The target is a FeoA-like domain-containing protein from Flavobacteriales, a family associated with ferrous iron transport. Its site combines an exposed strand edge with neighbouring helices and loops.

Target sequence: MIGLNTLKKGDRAIIKDILIDQVPLSLLEMGCLPGNELLILGLASKKGPIYIKVDQSHISIDIITASKVLVELK

Starting design, an 80-residue minibinder: MESYKLKLRVIYKKDGKEYPIDLTVYIMYDPDEDSGNIVVPNPPPSDELDPDDILEVVDKVIKEIQEAIKNGRLEELVNQ

Predicted structure:
């Protein structure tokens, strides 16, 4: 498993685990949950933020929060 | 651990036009570490604003918040 922060634009991944006590609850509520697929729509820079589509949500997150979302690349 | 919800309107200029963009920003702030986790539900891309346009707007917002956290000014920013 790798952190969401390591992915690049165009990557698709399945969320495997999340450090739930270290991320805003809104991230989970918008569908960033184990088992869901996400798509990387863009990165502003290596330092983030990262723009993703997950479930039916479009979300931007900072790079540190992204590192707490663990994924498996498709 | 402290949570903030911030509602912003940003005027984005593209091709001589102005686009008002409404954002909600969720911030989880740790005062012991002076650190913040930031999540922004984005408006979906449109014919006029693609993902790169949305990211440009949100990047500036997130960086402004991160700078406010670094400088101890987060409460000023969220109380405006």
């Amino acid at each position: 498993m790798i952190g969401l922060n390591t992915l690049k634009k165009g990557d698709r991944a399945i969320i495997k685990d999340i450090l739930i006590d270290q991320v805003p609850l809104s991230l989970l509520e918008m569908g960033c949950l184990p088992g869901n697929e996400l798509l990387i729509l863009g990165l502003a820079s290596k330092k983030g933020p990262i723009y993703i589509k997950v479930d039916q949500s479009h979300i931007s997150i900072d790079i540190i929060t992204a590192s707490k979302v663990l994924v498996e690349l498709k | 651990m402290e949570s903030y919800k911030l509602k912003l309107r940003v005027i984005y200029k593209k091709d001589g036009k102005e686009y008002p963009i409404d954002l909600t920003v969720y911030i989880m702030y740790d005062p012991d570490e002076d650190s913040g986790n930031i999540v922004v539900p984005n408006p979906p891309p449109s014919d006029e604003l693609d993902p790169d346009d949305i990211l440009e707007v949100v990047d500036k917002v997130i960086k402004e918040i991160q700078e406010a956290i670094k400088n101890g000014r987060l409460e000023e920013l969220v109380n405006q």

All structures here are computer models, and the binding outcomes are predicted from them, not measured. Each candidate mutates the parent, the best binder so far.

## Serine at 38

Binder Ile38 rests against target Asp62 and pairs backbones with it. With serine in place of Ile38, does predicted binding drop?

Yes, sharply. The backbone hydrogen bonds survive, but the packing goes. Isoleucine may also support this strand better than serine does.

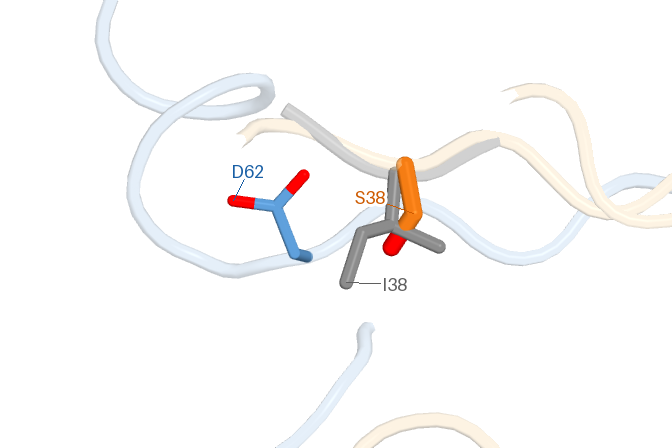
Serine in place of Ile38 beside target Asp62, with the old side chain gray, the new one orange and target residues blue. Only one of the repeated predictions is pictured each time, with dashes for its possible hydrogen bonds; the text goes by what most predictions agree on, which may be fewer bonds.

## Tyrosine at 39

On the same strand, Val39 meets target Pro24, Leu27 and Ile61. Is the candidate with tyrosine in place of Val39 a stronger binder than the parent?

No, it is predicted to be far weaker. Tyrosine adds target Met30 and Ile59 and hydrogen-bonds to target Ser26, but contacts shift elsewhere, suggesting that the ring crowds the interface.

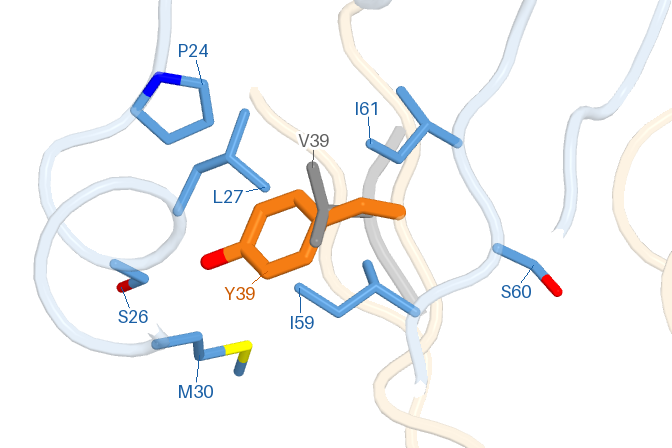
Tyrosine in place of Val39, near target Pro24, Ser26, Leu27 and Met30.

## Phenylalanine at 26, asparagine at 30

On the binder's second strand, Tyr26 touches target Ser26, while Asp30 has no lasting target contact. Would ordering phenylalanine in place of Tyr26 and asparagine in place of Asp30 give me a better binder?

Yes, a better one by prediction, and it becomes the parent. Phe26 still touches target Ser26 and Asn30 finds no steady partner, so the contacts do not explain the gain. Neither mutation can be credited alone.

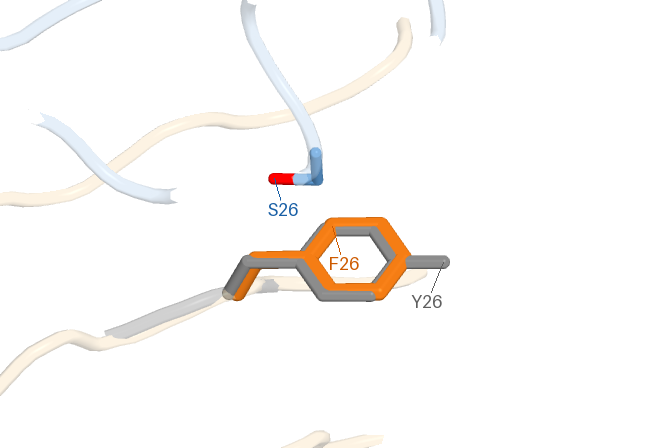
Phenylalanine in place of Tyr26, beside target Ser26.

## Phenylalanine at 40

Binder Val40 shares a backbone hydrogen bond with target Ser60. Does phenylalanine in place of Val40 bring stronger binding?

No, modelled binding weakens greatly. The bond holds and the ring leans on that serine, but binder Asn37 leaves target Pro24 and binder Asp52 leaves target Lys9. The added bulk may unsettle the fit.

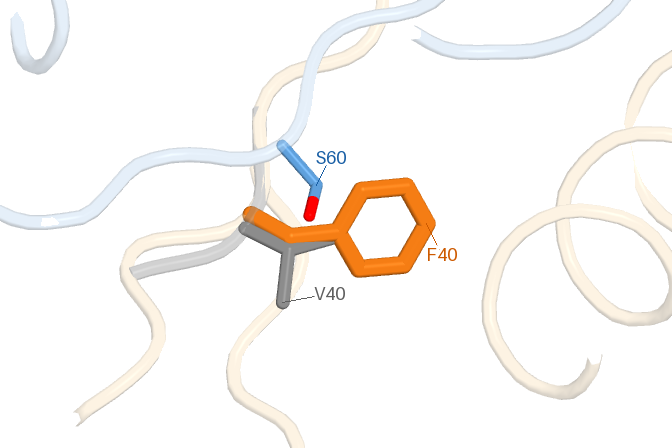
Phenylalanine in place of Val40, beside target Ser60.

## Serine at 39

In the current parent, Val39 lies against target Pro24 and Leu27. Is serine in place of Val39 favourable or unfavourable for binding?

Strongly unfavourable, as computed. Serine keeps target Pro24 and hydrogen-bonds to target Ser26, but loses the leucine. A polar bond seems a poor substitute for nonpolar contact here.

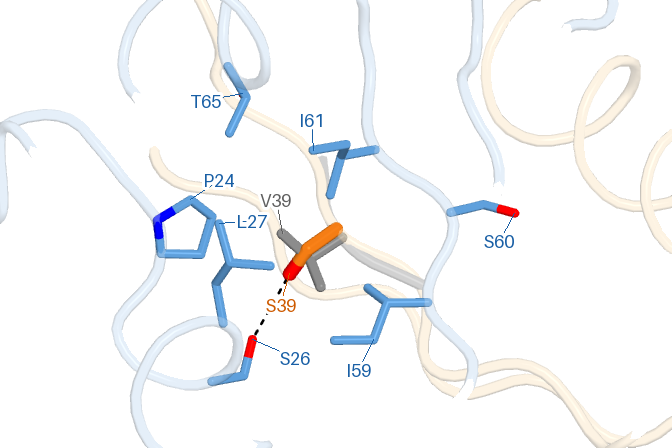
Serine in place of Val39, near target Pro24, Ser26 and Leu27.

## Histidine at 37, isoleucine at 45

Binder strand residue Asn37 touches target Pro24 and hydrogen-bonds to target Thr65; Pro45, in the following loop, meets target His58. True or false: histidine in place of Asn37 with isoleucine in place of Pro45 would favour binding?

False; predicted binding is much worse. His37 touches target Pro24, Ile64 and Thr65, but its hydrogen bond moves to the backbone of target Gln22. Ile45 only grazes target Tyr51. Either the redirected bond or a looser loop could be responsible.

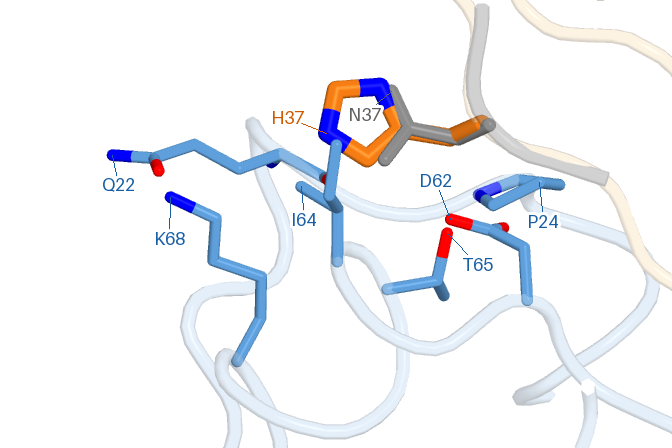
Histidine in place of Asn37, near target Gln22, Pro24, Ile64 and Thr65.

## Tryptophan at 55

Leu55, on the binder's first helix, nestles among target Gly42, Leu43, Ala44, Pro49 and Tyr51. With tryptophan in place of Leu55, does binding drop?

Yes, the predicted drop is steep. The binder sits differently, with Trp55 against target His58. The large ring probably cannot fit where leucine does.

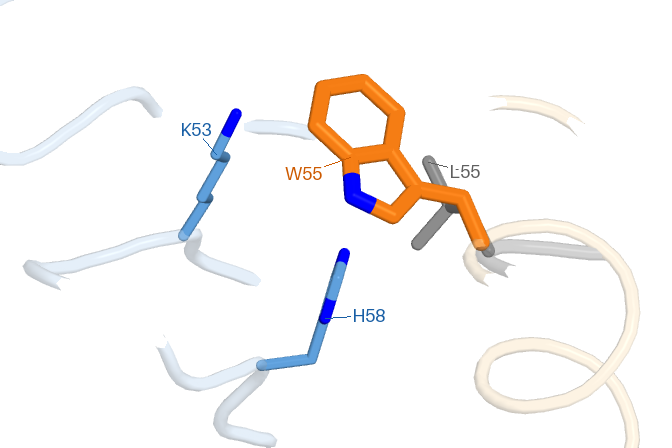
Tryptophan in place of Leu55, near target Lys53 and His58, with the old binder overlaid on the new pose.

## Tyrosine at 39, phenylalanine at 55

Binder Val39 covers target Pro24 and Leu27, and binder Leu55 covers the patch around target Ala44. Do tyrosine in place of Val39 and phenylalanine in place of Leu55 make a stronger binder?

No, a far weaker one in the model. Phe55 keeps leucine's partners, and Tyr39 adds hydrogen bonds to target Ser26 and the backbone of target Leu27. However, binder Asn37 loses target Pro24 and Thr65. Crowding is plausible, and tyrosine alone is already costly in the starting design.

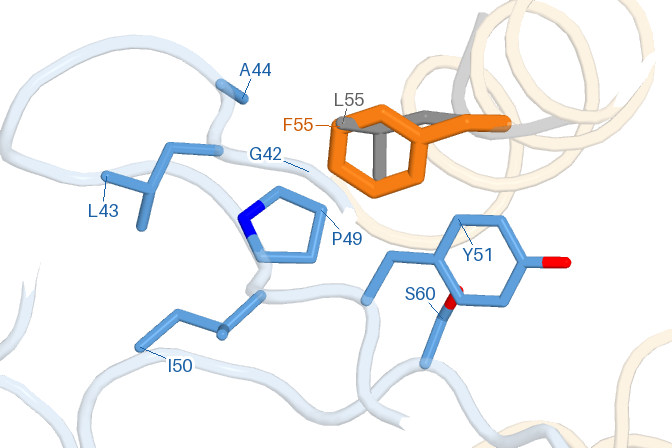
Phenylalanine in place of Leu55, among target Gly42, Leu43, Ala44, Pro49 and Tyr51.

## Glycine at 52

Asp52, early in the binder's first helix, forms a salt bridge with target Lys9. Would ordering glycine in place of Asp52 give me a better binder?

No, a much worse one is expected. The bridge disappears, and binder Ile54 and Leu55 lose target Tyr51 and Pro49, respectively. Besides removing the charge, flexible glycine may loosen the helix.

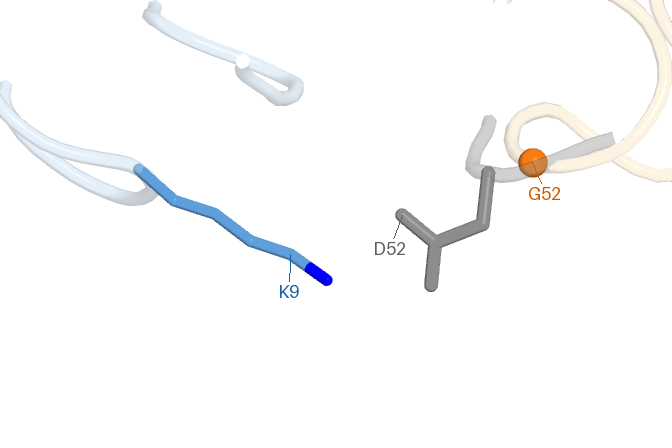
Glycine in place of Asp52, near target Lys9.

## Tyrosine at 28, tryptophan at 52

Binder strand residue Met28 lies along target Gln22, Val23 and Pro24, while binder Asp52 pairs with target Lys9. Do tyrosine in place of Met28 and tryptophan in place of Asp52 strengthen binding?

No, computed binding weakens substantially. Tyr28 keeps methionine's partners, while Trp52 trades the salt bridge for contact with target Ala44. That trade may be costly, but the two mutations cannot be separated.

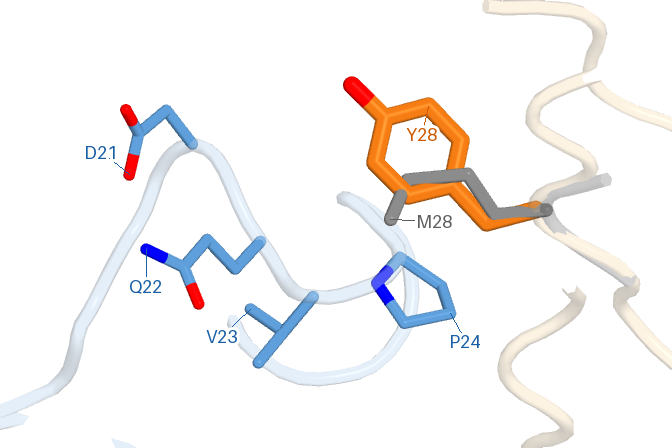
Tyrosine in place of Met28, beside target Asp21, Gln22, Val23 and Pro24.

## Aspartate at 40

Binder Val40 pairs with target Ser60 through its backbone. Is aspartate in place of Val40 favourable or unfavourable?

Unfavourable, according to the prediction. Asp40 loses that bond and touches target Met30, while binder Asn37 now pairs with target Asp62. Aspartate, a poor strand former, may shift the alignment of the strands.

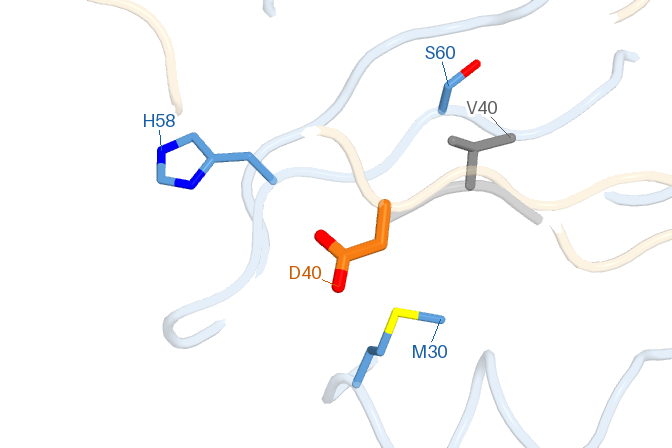
Aspartate in place of Val40, near target Met30, His58 and Ser60.

## Leucine at 39

Binder Val39 contacts target Pro24 and Leu27. True or false: leucine in place of Val39 would favour binding?

False; it is predicted to disfavour binding. Leucine reaches target Leu27, Met30 and Ile61 but leaves the proline. Being nonpolar appears insufficient, and valine's compact, beta-branched shape probably matters too.

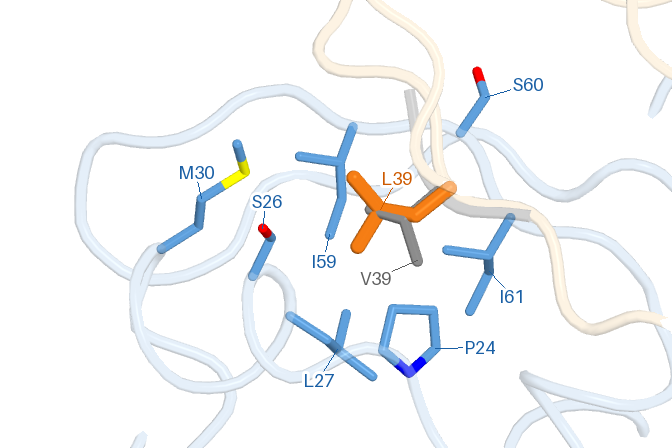
Leucine in place of Val39, near target Pro24, Leu27, Met30 and Ile61.

## Leucine at 43

The backbone of binder loop residue Pro43 hydrogen-bonds to target Tyr51. With leucine in place of Pro43, does binding drop?

Yes, modelled binding falls a long way. The bond persists, so the contacts offer no explanation. Proline's rigidity may help shape the loop.

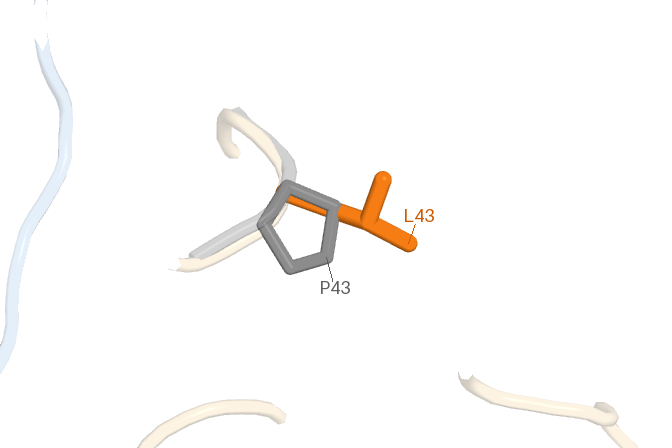
Leucine in place of Pro43, with no target residue close enough to draw.

## Lysine at 41, tyrosine at 42

Binder Pro41 ends the pairing strand against target Met30. Its neighbour Asn42 touches target Tyr51, His58 and Ile59, hydrogen-bonding to the histidine's backbone and to target Ser60. Do lysine in place of Pro41 and tyrosine in place of Asn42 make a stronger binder?

No, the prediction is far weaker binding. The old contacts remain, with Lys41 adding target Ile59 and Tyr42 pressing against target Ser60, so the cause is unclear. Either positive charge or aromatic bulk might be unwelcome.

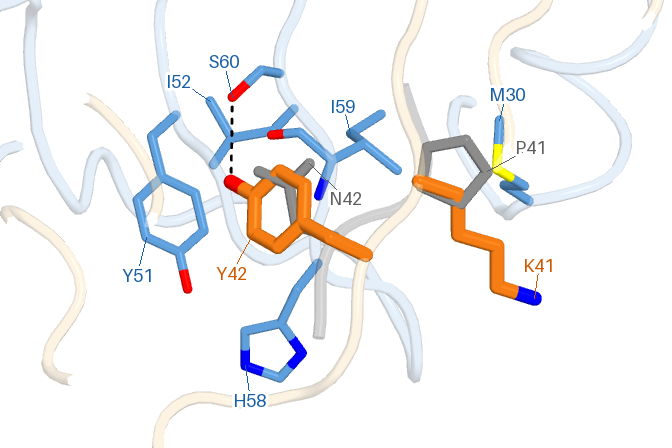
Lysine in place of Pro41 and tyrosine in place of Asn42, near target Met30, Tyr51, His58, Ile59 and Ser60.

## Tyrosine at 40, isoleucine at 55

Binder Val40 pairs with target Ser60, and binder Leu55 fills the patch that includes target Gly42. Would ordering tyrosine in place of Val40 and isoleucine in place of Leu55 give me a better binder?

No, a much worse one, as modelled. Tyr40 abandons its backbone pairing for target Ser26, Met30 and Ile59, and Ile55 loses the glycine. Disrupted strand pairing probably contributes, though neither mutation is tested alone.

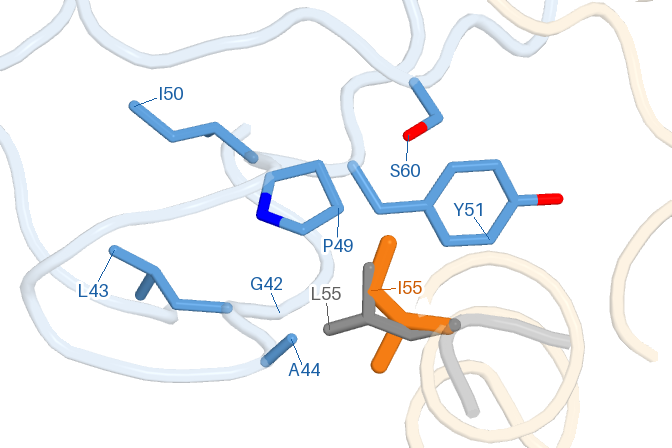
Isoleucine in place of Leu55, near target Gly42, Leu43, Ala44, Pro49 and Tyr51.

## Methionine at 39, proline at 55

Binder Val39 and Leu55 occupy the patches around target Leu27 and Ala44, respectively. Do methionine in place of Val39 and proline in place of Leu55 bring stronger binding?

No, predicted binding weakens severely. Met39 spreads to target Ser26, Met30, Ile59 and Ile61 but loses target Pro24. Of leucine's partners, Pro55 retains only target Tyr51. Proline may distort the helix, and methionine may be too long.

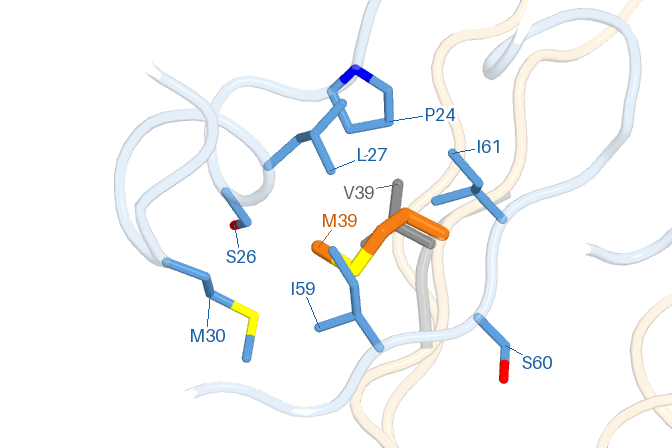
Methionine in place of Val39, near target Ser26, Leu27, Met30, Ile59 and Ile61.

## Asparagine at 46

Binder loop residue Ser46 has no persistent partner on the target. Is asparagine in place of Ser46 favourable or unfavourable?

Unfavourable in the model. Asn46 likewise finds no partner, while binder Pro45 loses target His58, hinting at an indirect effect on loop shape.

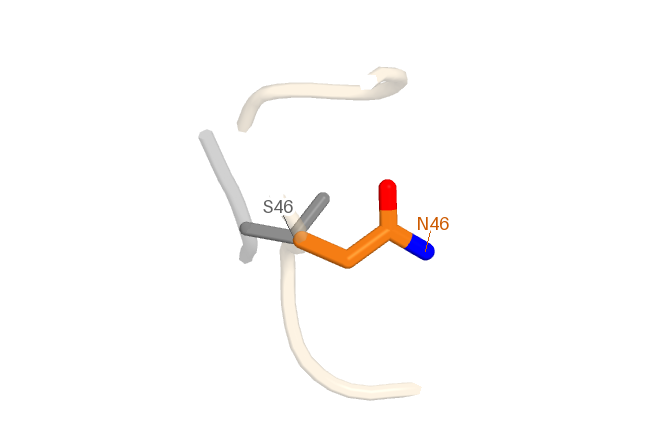
Asparagine in place of Ser46, with no target residue near enough to show.

## Glutamate at 41

Binder Pro41 rests on target Met30. True or false: glutamate in place of Pro41 would favour binding?

True; predicted binding improves, and this candidate becomes the parent. Glu41 keeps target Met30, which binder Phe26 now also reaches. Binder Pro45 exchanges target His58 for target Leu41, and binder Asp52 loses its salt bridge. Glutamate shows no charge pairing, so the benefit may come from letting the strand and loop settle differently.

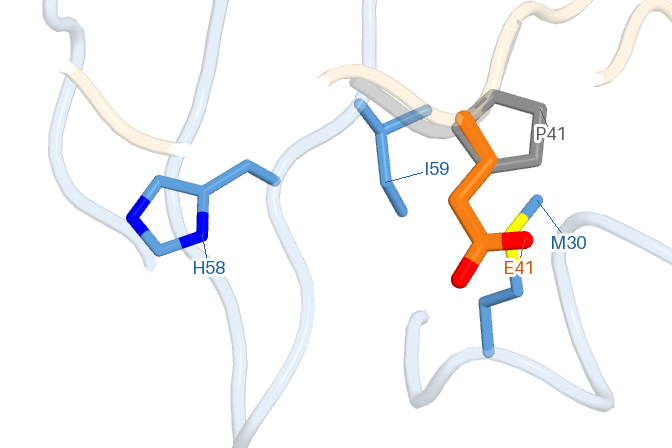
Glutamate in place of Pro41, near target Met30, His58 and Ile59.

## Methionine at 62, lysine at 73

Ile62, on the binder's first helix, touches target Pro49; Arg73, on its second, makes no stable target contact. With methionine in place of Ile62 and lysine in place of Arg73, does binding drop?

No, predicted binding holds about steady, and the parent is retained. Met62 keeps the proline contact and adds target Asp62, while Lys73 remains without a partner. Both swaps preserve the general chemistry, which may be why they are tolerated.

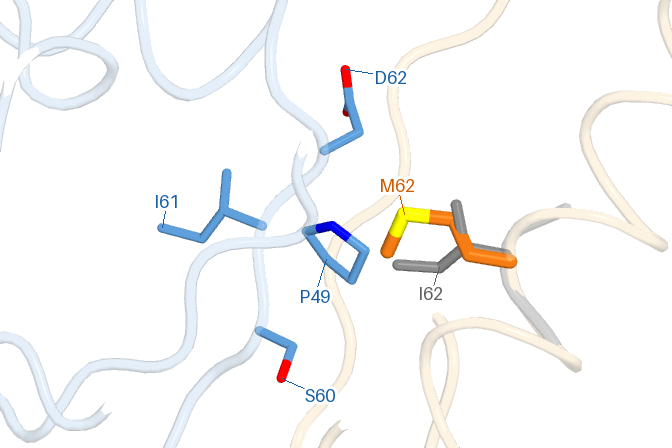
Methionine in place of Ile62, near target Pro49 and Asp62.

## What does this target want from a binder?

The best design carries phenylalanine in place of Tyr26, asparagine in place of Asp30 and glutamate in place of Pro41. It is predicted to bind far better than the start, and its interface is modelled with confidence.

Final sequence: MESYKLKLRVIYKKDGKEYPIDLTVFIMYNPDEDSGNIVVENPPPSDELDPDDILEVVDKVIKEIQEAIKNGRLEELVNQ

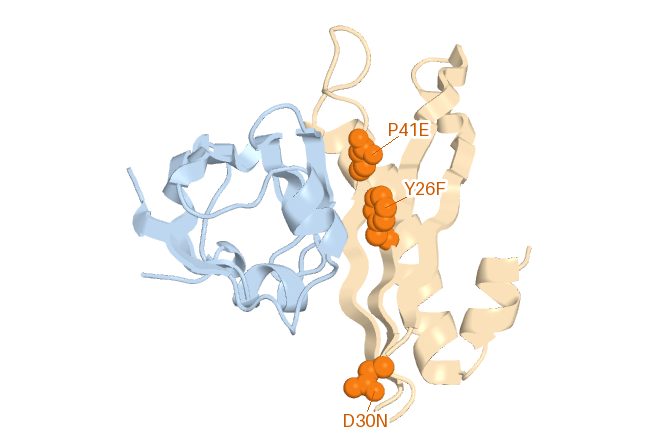
The final complex, with the target pale blue, the binder pale orange and side chains that differ from the start as orange spheres.

The predictions favour a binder that extends the target's sheet, with binder Ile38, Val40 and Asn42 pairing through their backbones with target Asp62, Ser60 and His58. They prefer nonpolar, beta-branched side chains at 38 to 40. Binder Val39, against target Pro24 and Leu27, outperforms both smaller polar and larger replacements.

Beside that strand, the favoured binder sets Phe26 and Glu41 against target Met30, Met28 along the target loop around Pro24, and a hydrogen-bonding Asn37 at target Thr65. Phe26 is supported only together with Asn30. On the binder's helix, leucine suits position 55, between target Ala44 and Tyr51, and position 62 accepts isoleucine or methionine. Aspartate remains the best residue tried at 52, although its salt bridge appears dispensable.

The predictions argue against aromatic bulk at binder positions 39 and 40, aspartate at 40, tryptophan at 55, glycine at 52, and the loop mutations tried at Pro43 and Ser46. They favour preserving strand pairing and a close fit over simply adding contacts.